Fitting a minibinder to a bacterial GNAT family N-acetyltransferase

This site on a bacterial GNAT family N-acetyltransferase posed a mixed chemical problem. Hydrophobic side chains, which favor burial, lay close to acids, glutamines and an arginine, which are costly to take out of water unless they find polar partners. A 67-residue minibinder had to accommodate both. All structures and outcomes here were computed, and none came from a binding measurement.

Target sequence: MRPPEVLETDRLRLRVPTLEDAPEIFLQYAQDPEVTKYLTWRPHQSIETALEFTRHQTEEWQNQEGAVFPWVITLKDDDCLLGMIRLHLEGHRADLGYVLARRHWNRGFATEAVRLLVDWSLAQTDIFRVWAVCDAENAASARVLEKAGMTREGLLRRWLVLPNLGDAPRDHWCYAKVKVGSLLVAEGLDRVEPGSTVGGIDPEDRADQAGEPE

Starting binder, the initial lead: MEVEEALERAKKKGDESLEGLYKYLVEQKKKAPSAKAFYRKRRRVLLWIGYLFGPEEAKIVKELLKN

Predicted complex (target, then binder):
Amino acid sequence: MRPPEVLETDRLRLRVPTLEDAPEIFLQYAQDPEVTKYLTWRPHQSIETALEFTRHQTEEWQNQEGAVFPWVITLKDDDCLLGMIRLHLEGHRADLGYVLARRHWNRGFATEAVRLLVDWSLAQTDIFRVWAVCDAENAASARVLEKAGMTREGLLRRWLVLPNLGDAPRDHWCYAKVKVGSLLVAEGLDRVEPGSTVGGIDPEDRADQAGEPE
Amino acid sequence: MEVEEALERAKKKGDESLEGLYKYLVEQKKKAPSAKAFYRKRRRVLLWIGYLFGPEEAKIVKELLKN
């Protein structure tokens, strides 16, 4: 399964990145240490780093067996780049992460983009769970995930090392939204789950590449 | 003023990020159908450079955007 290359809200267009996006990616957010604080990569030091990063993002879409789908987030009216959001699809699960340029925080853009992908994902017959993590001290990202309709499921202790915050792994909140009401229940015979209680933890493709959201 | 002169100014300042941006823009200008088309297409990028690199650079960008 592959998501659409273009998705839209009232204000936003999510579209496939192109190499021409690289200077705005660099200038708007990838060089900004306030944006990258909670991300898994260091601020870009040059346009060349942003070009290489952007090329890799375009290649994710070209991979026919790929499971990672990055979009740039733009304003629908003028294609002004606001940030990026990505979806990773694995079996019945989707996970997401996003980053917004600091100039565009506190406008509801992150919530709008996350909600779009949560809703799209759960509309697919094969996707039952959409999840994301954020650093436990990243209250702004937690609020975005909550406003997008996700529920906090718990604390993942020592989940990720964030290179901009030191060498020790840090605790993260796990948020999810799940598909509801998919089981048929016959009156007079209730079904109980037949003894399976073990959930797998997805350790690497992370939804936590967000800077200050919203 | 042209992006080539802005590049030389950035080299003299020793600001590697700014220099890299203007190098990129000079290369894009060479590929454009005309200088006018280049400045129209890259107007938003130039505005962001002026916004992020301080008031002296904002003045340089205002001059660049007269093209």

The first design changed binder Tyr24 to Val and Val45 to Ala, and came out behind in the prediction. Tyr24, on helix 2, had rested against target Pro23, Ile47 and Leu51, while Val45, on helix 3, met Pro23. No reliable pose emerged. Both smaller side chains may have lost packing, but their effects could not be separated.

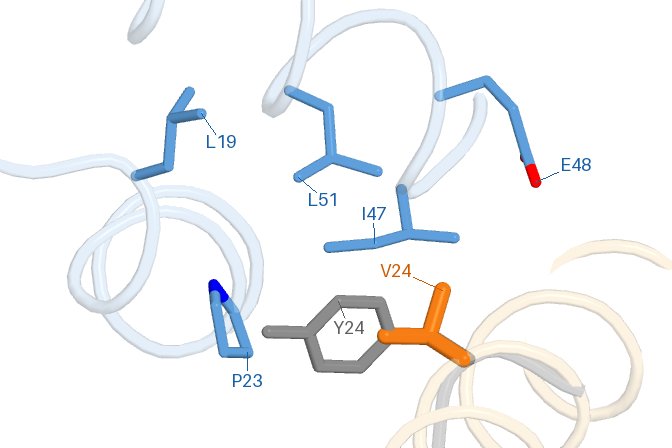
Tyr24 to Val, overlaid on the earlier pose, with the old side chain gray, the new one orange, and target residues including Pro23, Ile47 and Leu51 blue. Each close-up shows one of several predicted models, with close polar atoms joined by dashes; the description keeps to bonds found in a majority of the models.

Changing Val45 to Ile and Tyr51 to Gln lowered predicted affinity. The valine had touched target Pro23, and the tyrosine, also on helix 3, had hydrogen-bonded to target Arg103. Crowding or a lost bond could have been responsible, though the variant's placement was uncertain.

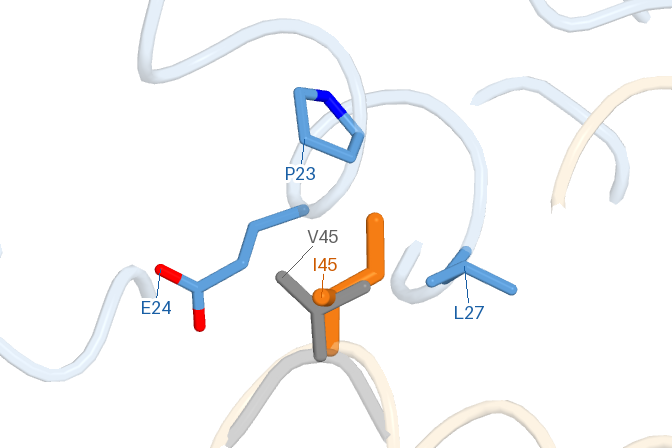
Val45 to Ile, overlaid on the earlier pose beside target Pro23, Glu24 and Leu27.

With Arg42 to Ser on helix 3, the modelled interface deteriorated. Arginine had donated a hydrogen bond to the backbone of target Glu20. Serine was probably too short to reach that residue, although there was no trustworthy pose to confirm it.

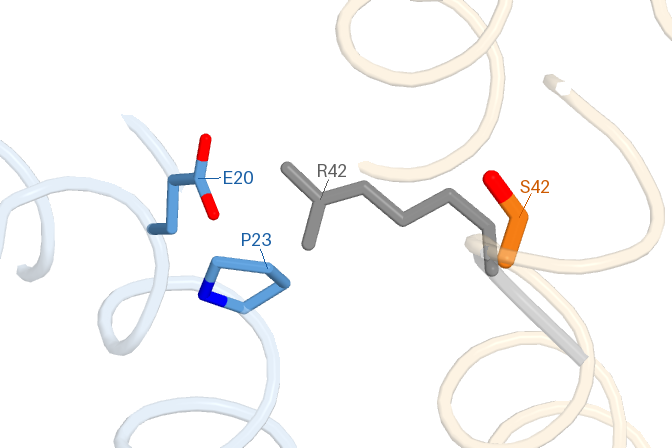
Arg42 to Ser, overlaid on the earlier pose beside target Glu20 and Pro23.

Val45 to Ser, alone, fell behind in the prediction. The binder could not be placed reliably, but a small hydroxyl group seemed a poor replacement for valine's methyl groups against the nonpolar ring of target Pro23.

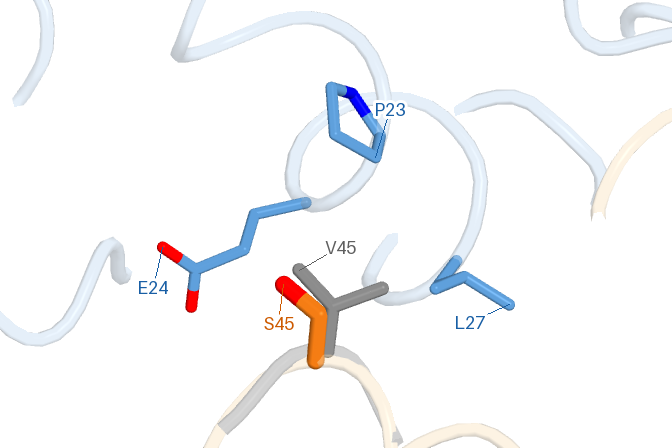
Val45 to Ser, overlaid on the earlier pose near target Pro23, Glu24 and Leu27.

Ser17 to Glu, on helix 2, gave lower predicted affinity, leaving the starting binder as the current lead. Serine had hydrogen-bonded to the backbone of target Gln45. The new pose was uncertain, but a carboxylate cannot donate such a bond and may have been unwelcome on this acidic target.

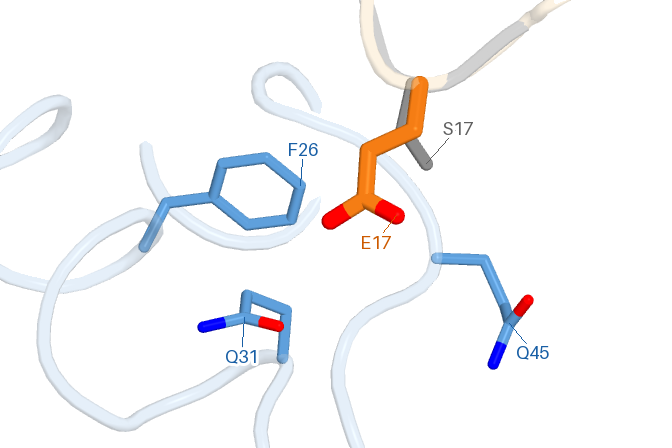
Ser17 to Glu, overlaid on the earlier pose near target Phe26, Gln31 and Gln45.

The next design changed Trp48 to Asp on helix 3, and the modelled interface improved greatly. Tryptophan had lain against target Leu27, Gln28 and Arg103. Aspartate still touched Leu27, but hydrogen-bonded to Gln28 and formed a salt bridge with Arg103, suggesting that these neighbors needed a polar partner more than bulk. Binder Val45 also gained contact with target Glu24, and binder Leu52 with target Gln31. These gains apparently outweighed two costs at Glu24, which now faced a like charge and lost its salt bridge to binder Arg44. This became the current lead.

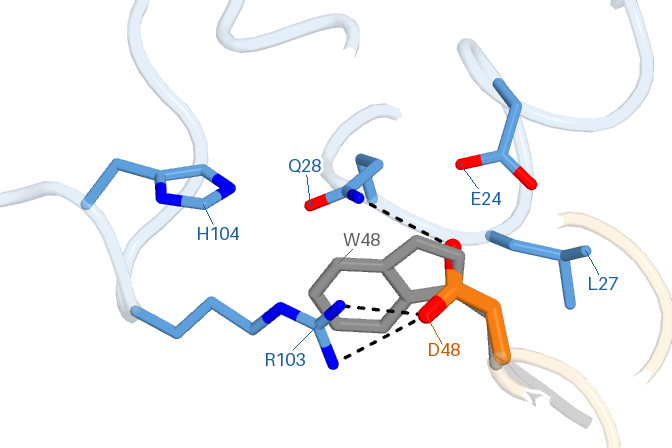
Trp48 to Asp, with target Glu24, Leu27, Gln28 and Arg103.

Lys41 to Ala, on the same helix, reduced predicted affinity. Lysine had formed a salt bridge with target Glu20, whereas alanine made no lasting contact, so the missing charge pair was the likely cause.

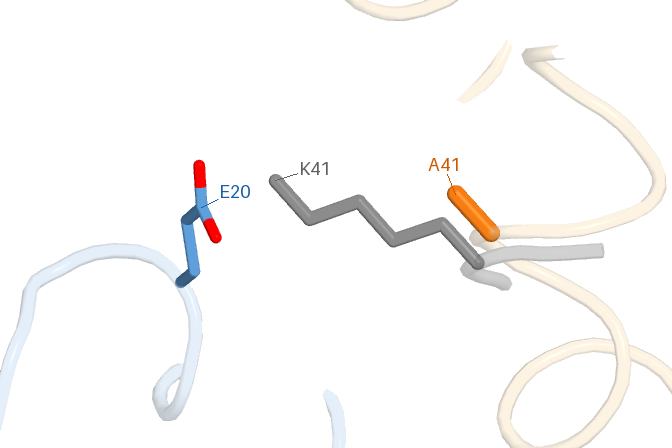
Lys41 to Ala, with target Glu20.

After Arg42 to Trp, predicted affinity was much higher, and the substitution joined Asp48 in the current lead. The backbone hydrogen bond to target Glu20 gave way to packing against that residue. Glutamate has nonpolar carbons as well as a charged tip, and a broad, rigid indole may have covered them better than arginine or serine could.

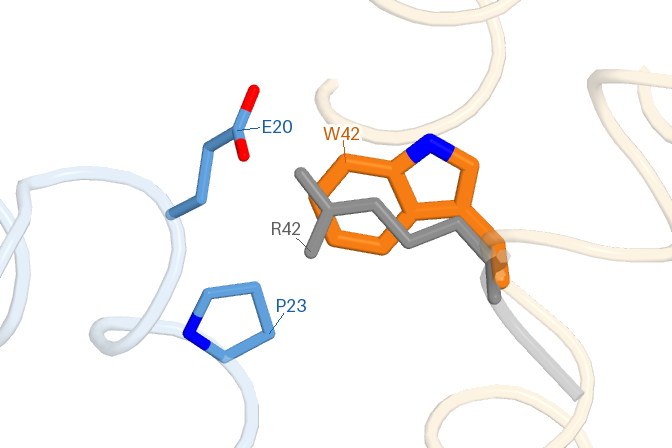
Arg42 to Trp, with target Glu20 and Pro23.

Combining Trp42 to Asn with Ile49 to Arg put the design far behind in the prediction, without a dependable pose. The original helix 3 residues had covered target Glu20 and Leu27, respectively. Losing the indole, pushing a charge against leucine, or both could explain the result.

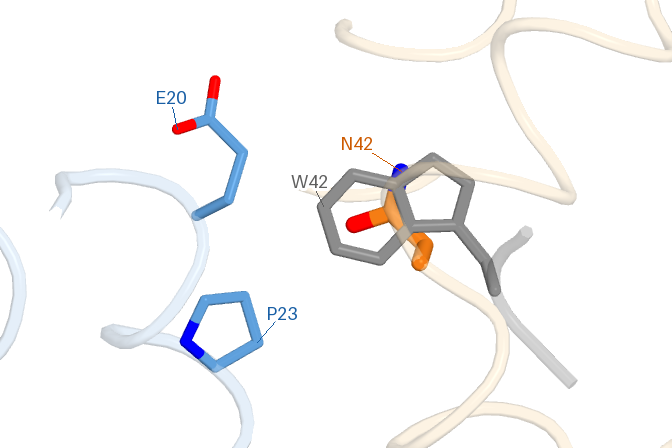
Trp42 to Asn, with target Glu20 and Pro23.

When Ser17 to Asn accompanied Arg44 to Leu, the modelled interface deteriorated sharply. Asparagine kept the backbone bond to target Gln45 and added contact with Phe26. Binder Arg44, on helix 3, had leaned on target Glu24 and Cys80 and held Asp78 through a salt bridge and a backbone hydrogen bond; leucine only grazed the two acids. That loss was a plausible cause, but it was not isolated, and binder Tyr24 and Leu52 also lost contacts.

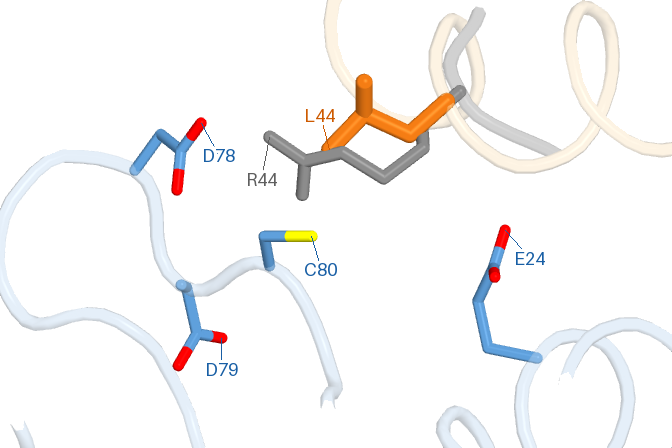
Arg44 to Leu, with target Glu24, Asp78, Asp79 and Cys80.

Leu21 to Tyr together with Ile49 to Arg gave far lower predicted affinity. Leu21, on helix 2, had nestled among target Phe26, Leu27 and Ile47, with binder Ile49 also against Leu27. No convincing pose remained, perhaps because this hydrophobic patch could not accommodate larger, more polar groups.

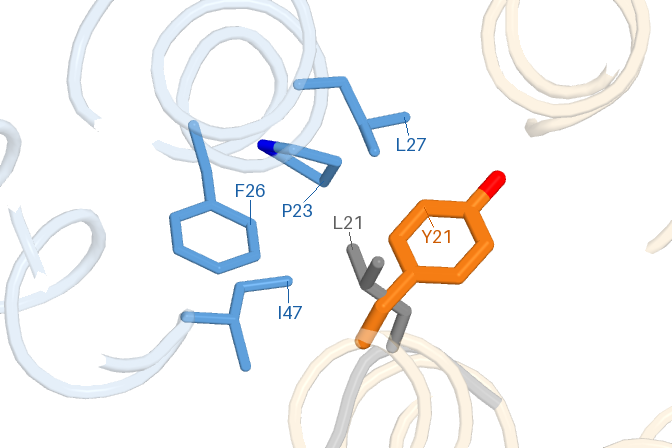
Leu21 to Tyr, with target Pro23, Phe26, Leu27 and Ile47.

Leu21 to Ala, on its own, came out far behind in the prediction. The pose was again unresolved, but a single methyl group presumably could not fill leucine's space among target Phe26, Leu27 and Ile47.

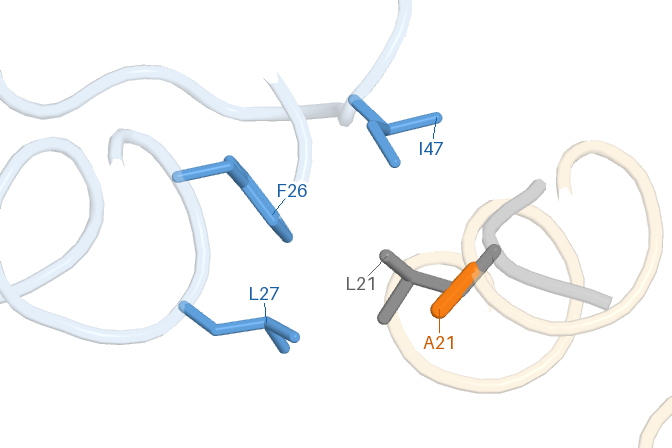
Leu21 to Ala, with target Phe26, Leu27 and Ile47.

Phe53 to Thr, on helix 3, left predicted affinity about the same and was not kept. Phenylalanine had only brushed target Leu27, and threonine had no steady partner. Some contacts disappeared elsewhere, including binder Ser17's backbone bond, without evident cost.

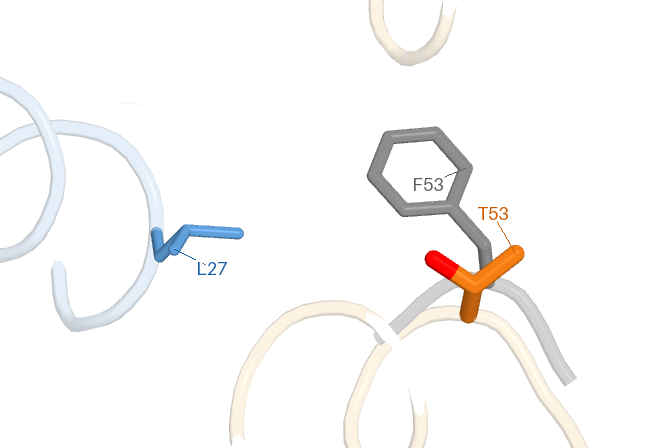
Phe53 to Thr, with target Leu27.

With Ser17 to Lys and Tyr51 to Arg, the design came out ahead in the prediction, and both substitutions entered the current lead. Lysine traded serine's backbone bond for packing against target Phe26 and Gln45 and a hydrogen bond to Gln31, a natural arrangement for a long carbon chain ending in an amine. Arginine lay against target Arg103, which tyrosine had by then scarcely reached. Arginines can stack despite their like charges, so either substitution could have supplied the gain.

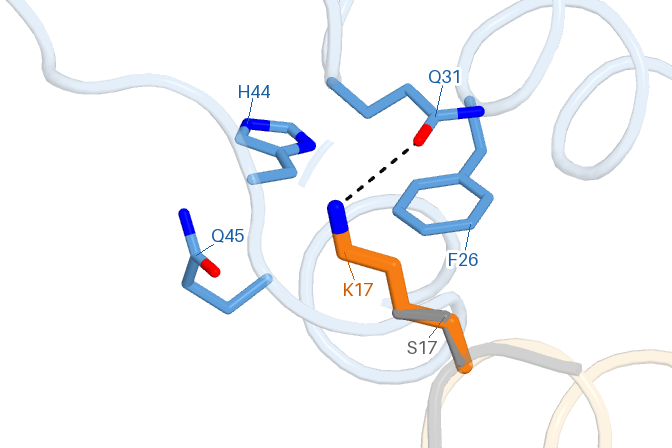
Ser17 to Lys, with target Phe26, Gln31, His44 and Gln45.

Ala37 to Glu made no appreciable difference to the prediction, and the current lead stood. Neither side chain at this helix 3 position made sustained contact with the target.

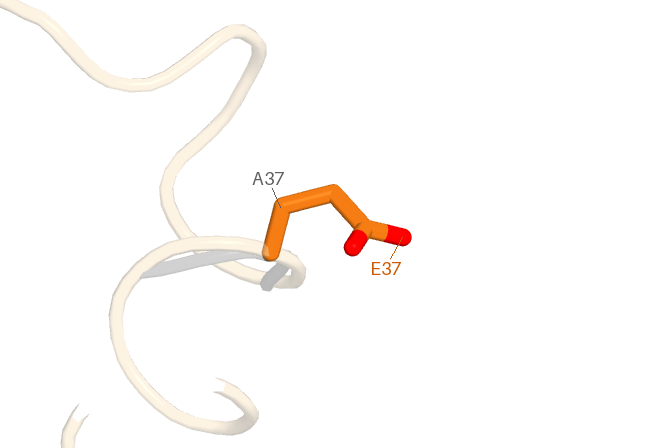
Ala37 to Glu, with no target residue near enough to draw.

Pairing Ala6 to Ile with Leu52 to Val held predicted affinity roughly level, and neither was retained. Position 6, on helix 1, had no steady target contact either way, while valine preserved leucine's packing against target Leu27. Binder Asp48 lost its salt bridge to target Arg103 but gained contact with Leu27; the contacts did not explain why this cost so little.

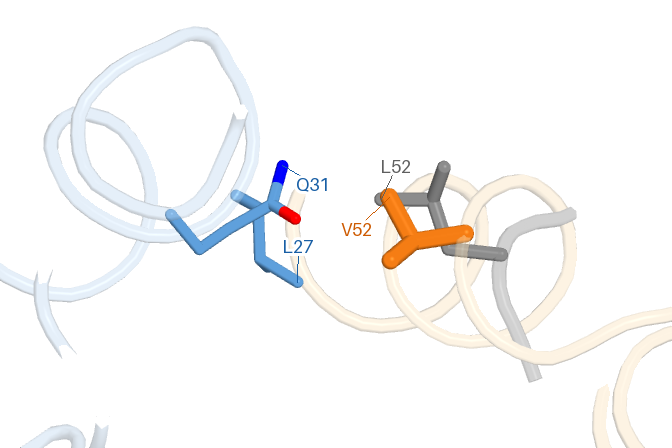
Leu52 to Val, with target Leu27 and Gln31.

Lys17 to Ile came out about even in the prediction, so lysine stayed. Isoleucine kept the contact with target Phe26 while giving up Gln45 and the bond to Gln31, suggesting that lysine's amine was dispensable.

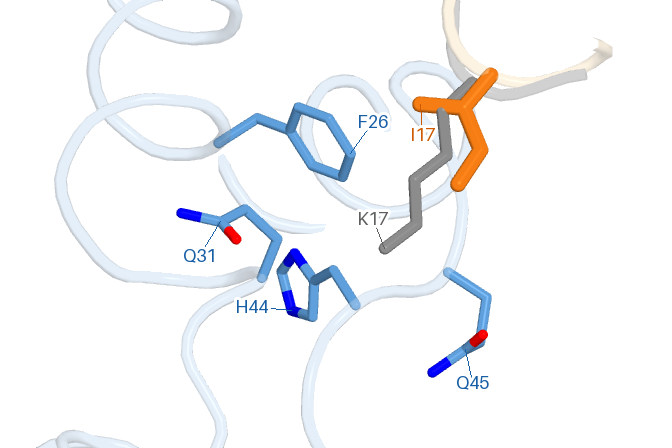
Lys17 to Ile, with target Phe26, Gln31, His44 and Gln45.

The best design overall carried Ser17 to Lys, Arg42 to Trp, Trp48 to Asp and Tyr51 to Arg. Its interface was confidently modelled, and its predicted affinity was far higher than that of the starting binder.

Final sequence: MEVEEALERAKKKGDEKLEGLYKYLVEQKKKAPSAKAFYRKWRRVLLDIGRLFGPEEAKIVKELLKN

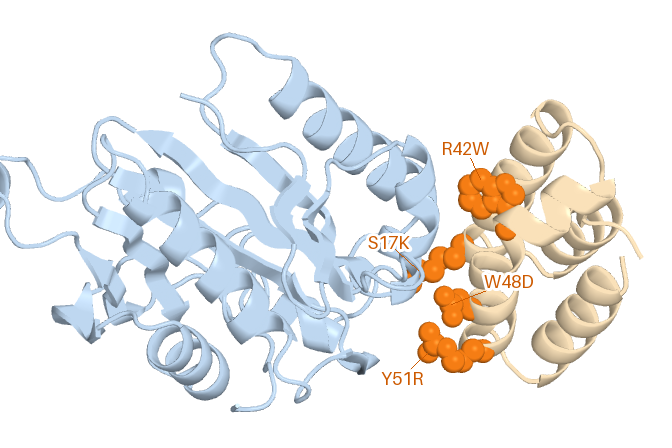
The final complex, with the target pale blue, the binder pale orange, and side chains that differ from the start as orange spheres.

The predictions favored a hydrophobic center, with binder Leu21 among target Phe26, Leu27 and Ile47, binder Tyr24 and Val45 against target Pro23, and aliphatic residues at 49 and 52 over target Leu27. The evidence was clearest for Leu21 and Val45, which were each changed alone. Around that center, they favored complementary charges: binder Lys41 for target Glu20, Asp48 for target Arg103 and neighboring Gln28, and probably Arg44 for target Asp78. Tryptophan suited position 42, and lysine or isoleucine served at 17 alongside Arg51.

The predictions argued against shrinking binder Leu21, removing Lys41, or placing serine at 42 or 45, glutamate at 17 or tryptophan at 48. Arginine at 49 was also suspect, though it was never tried alone.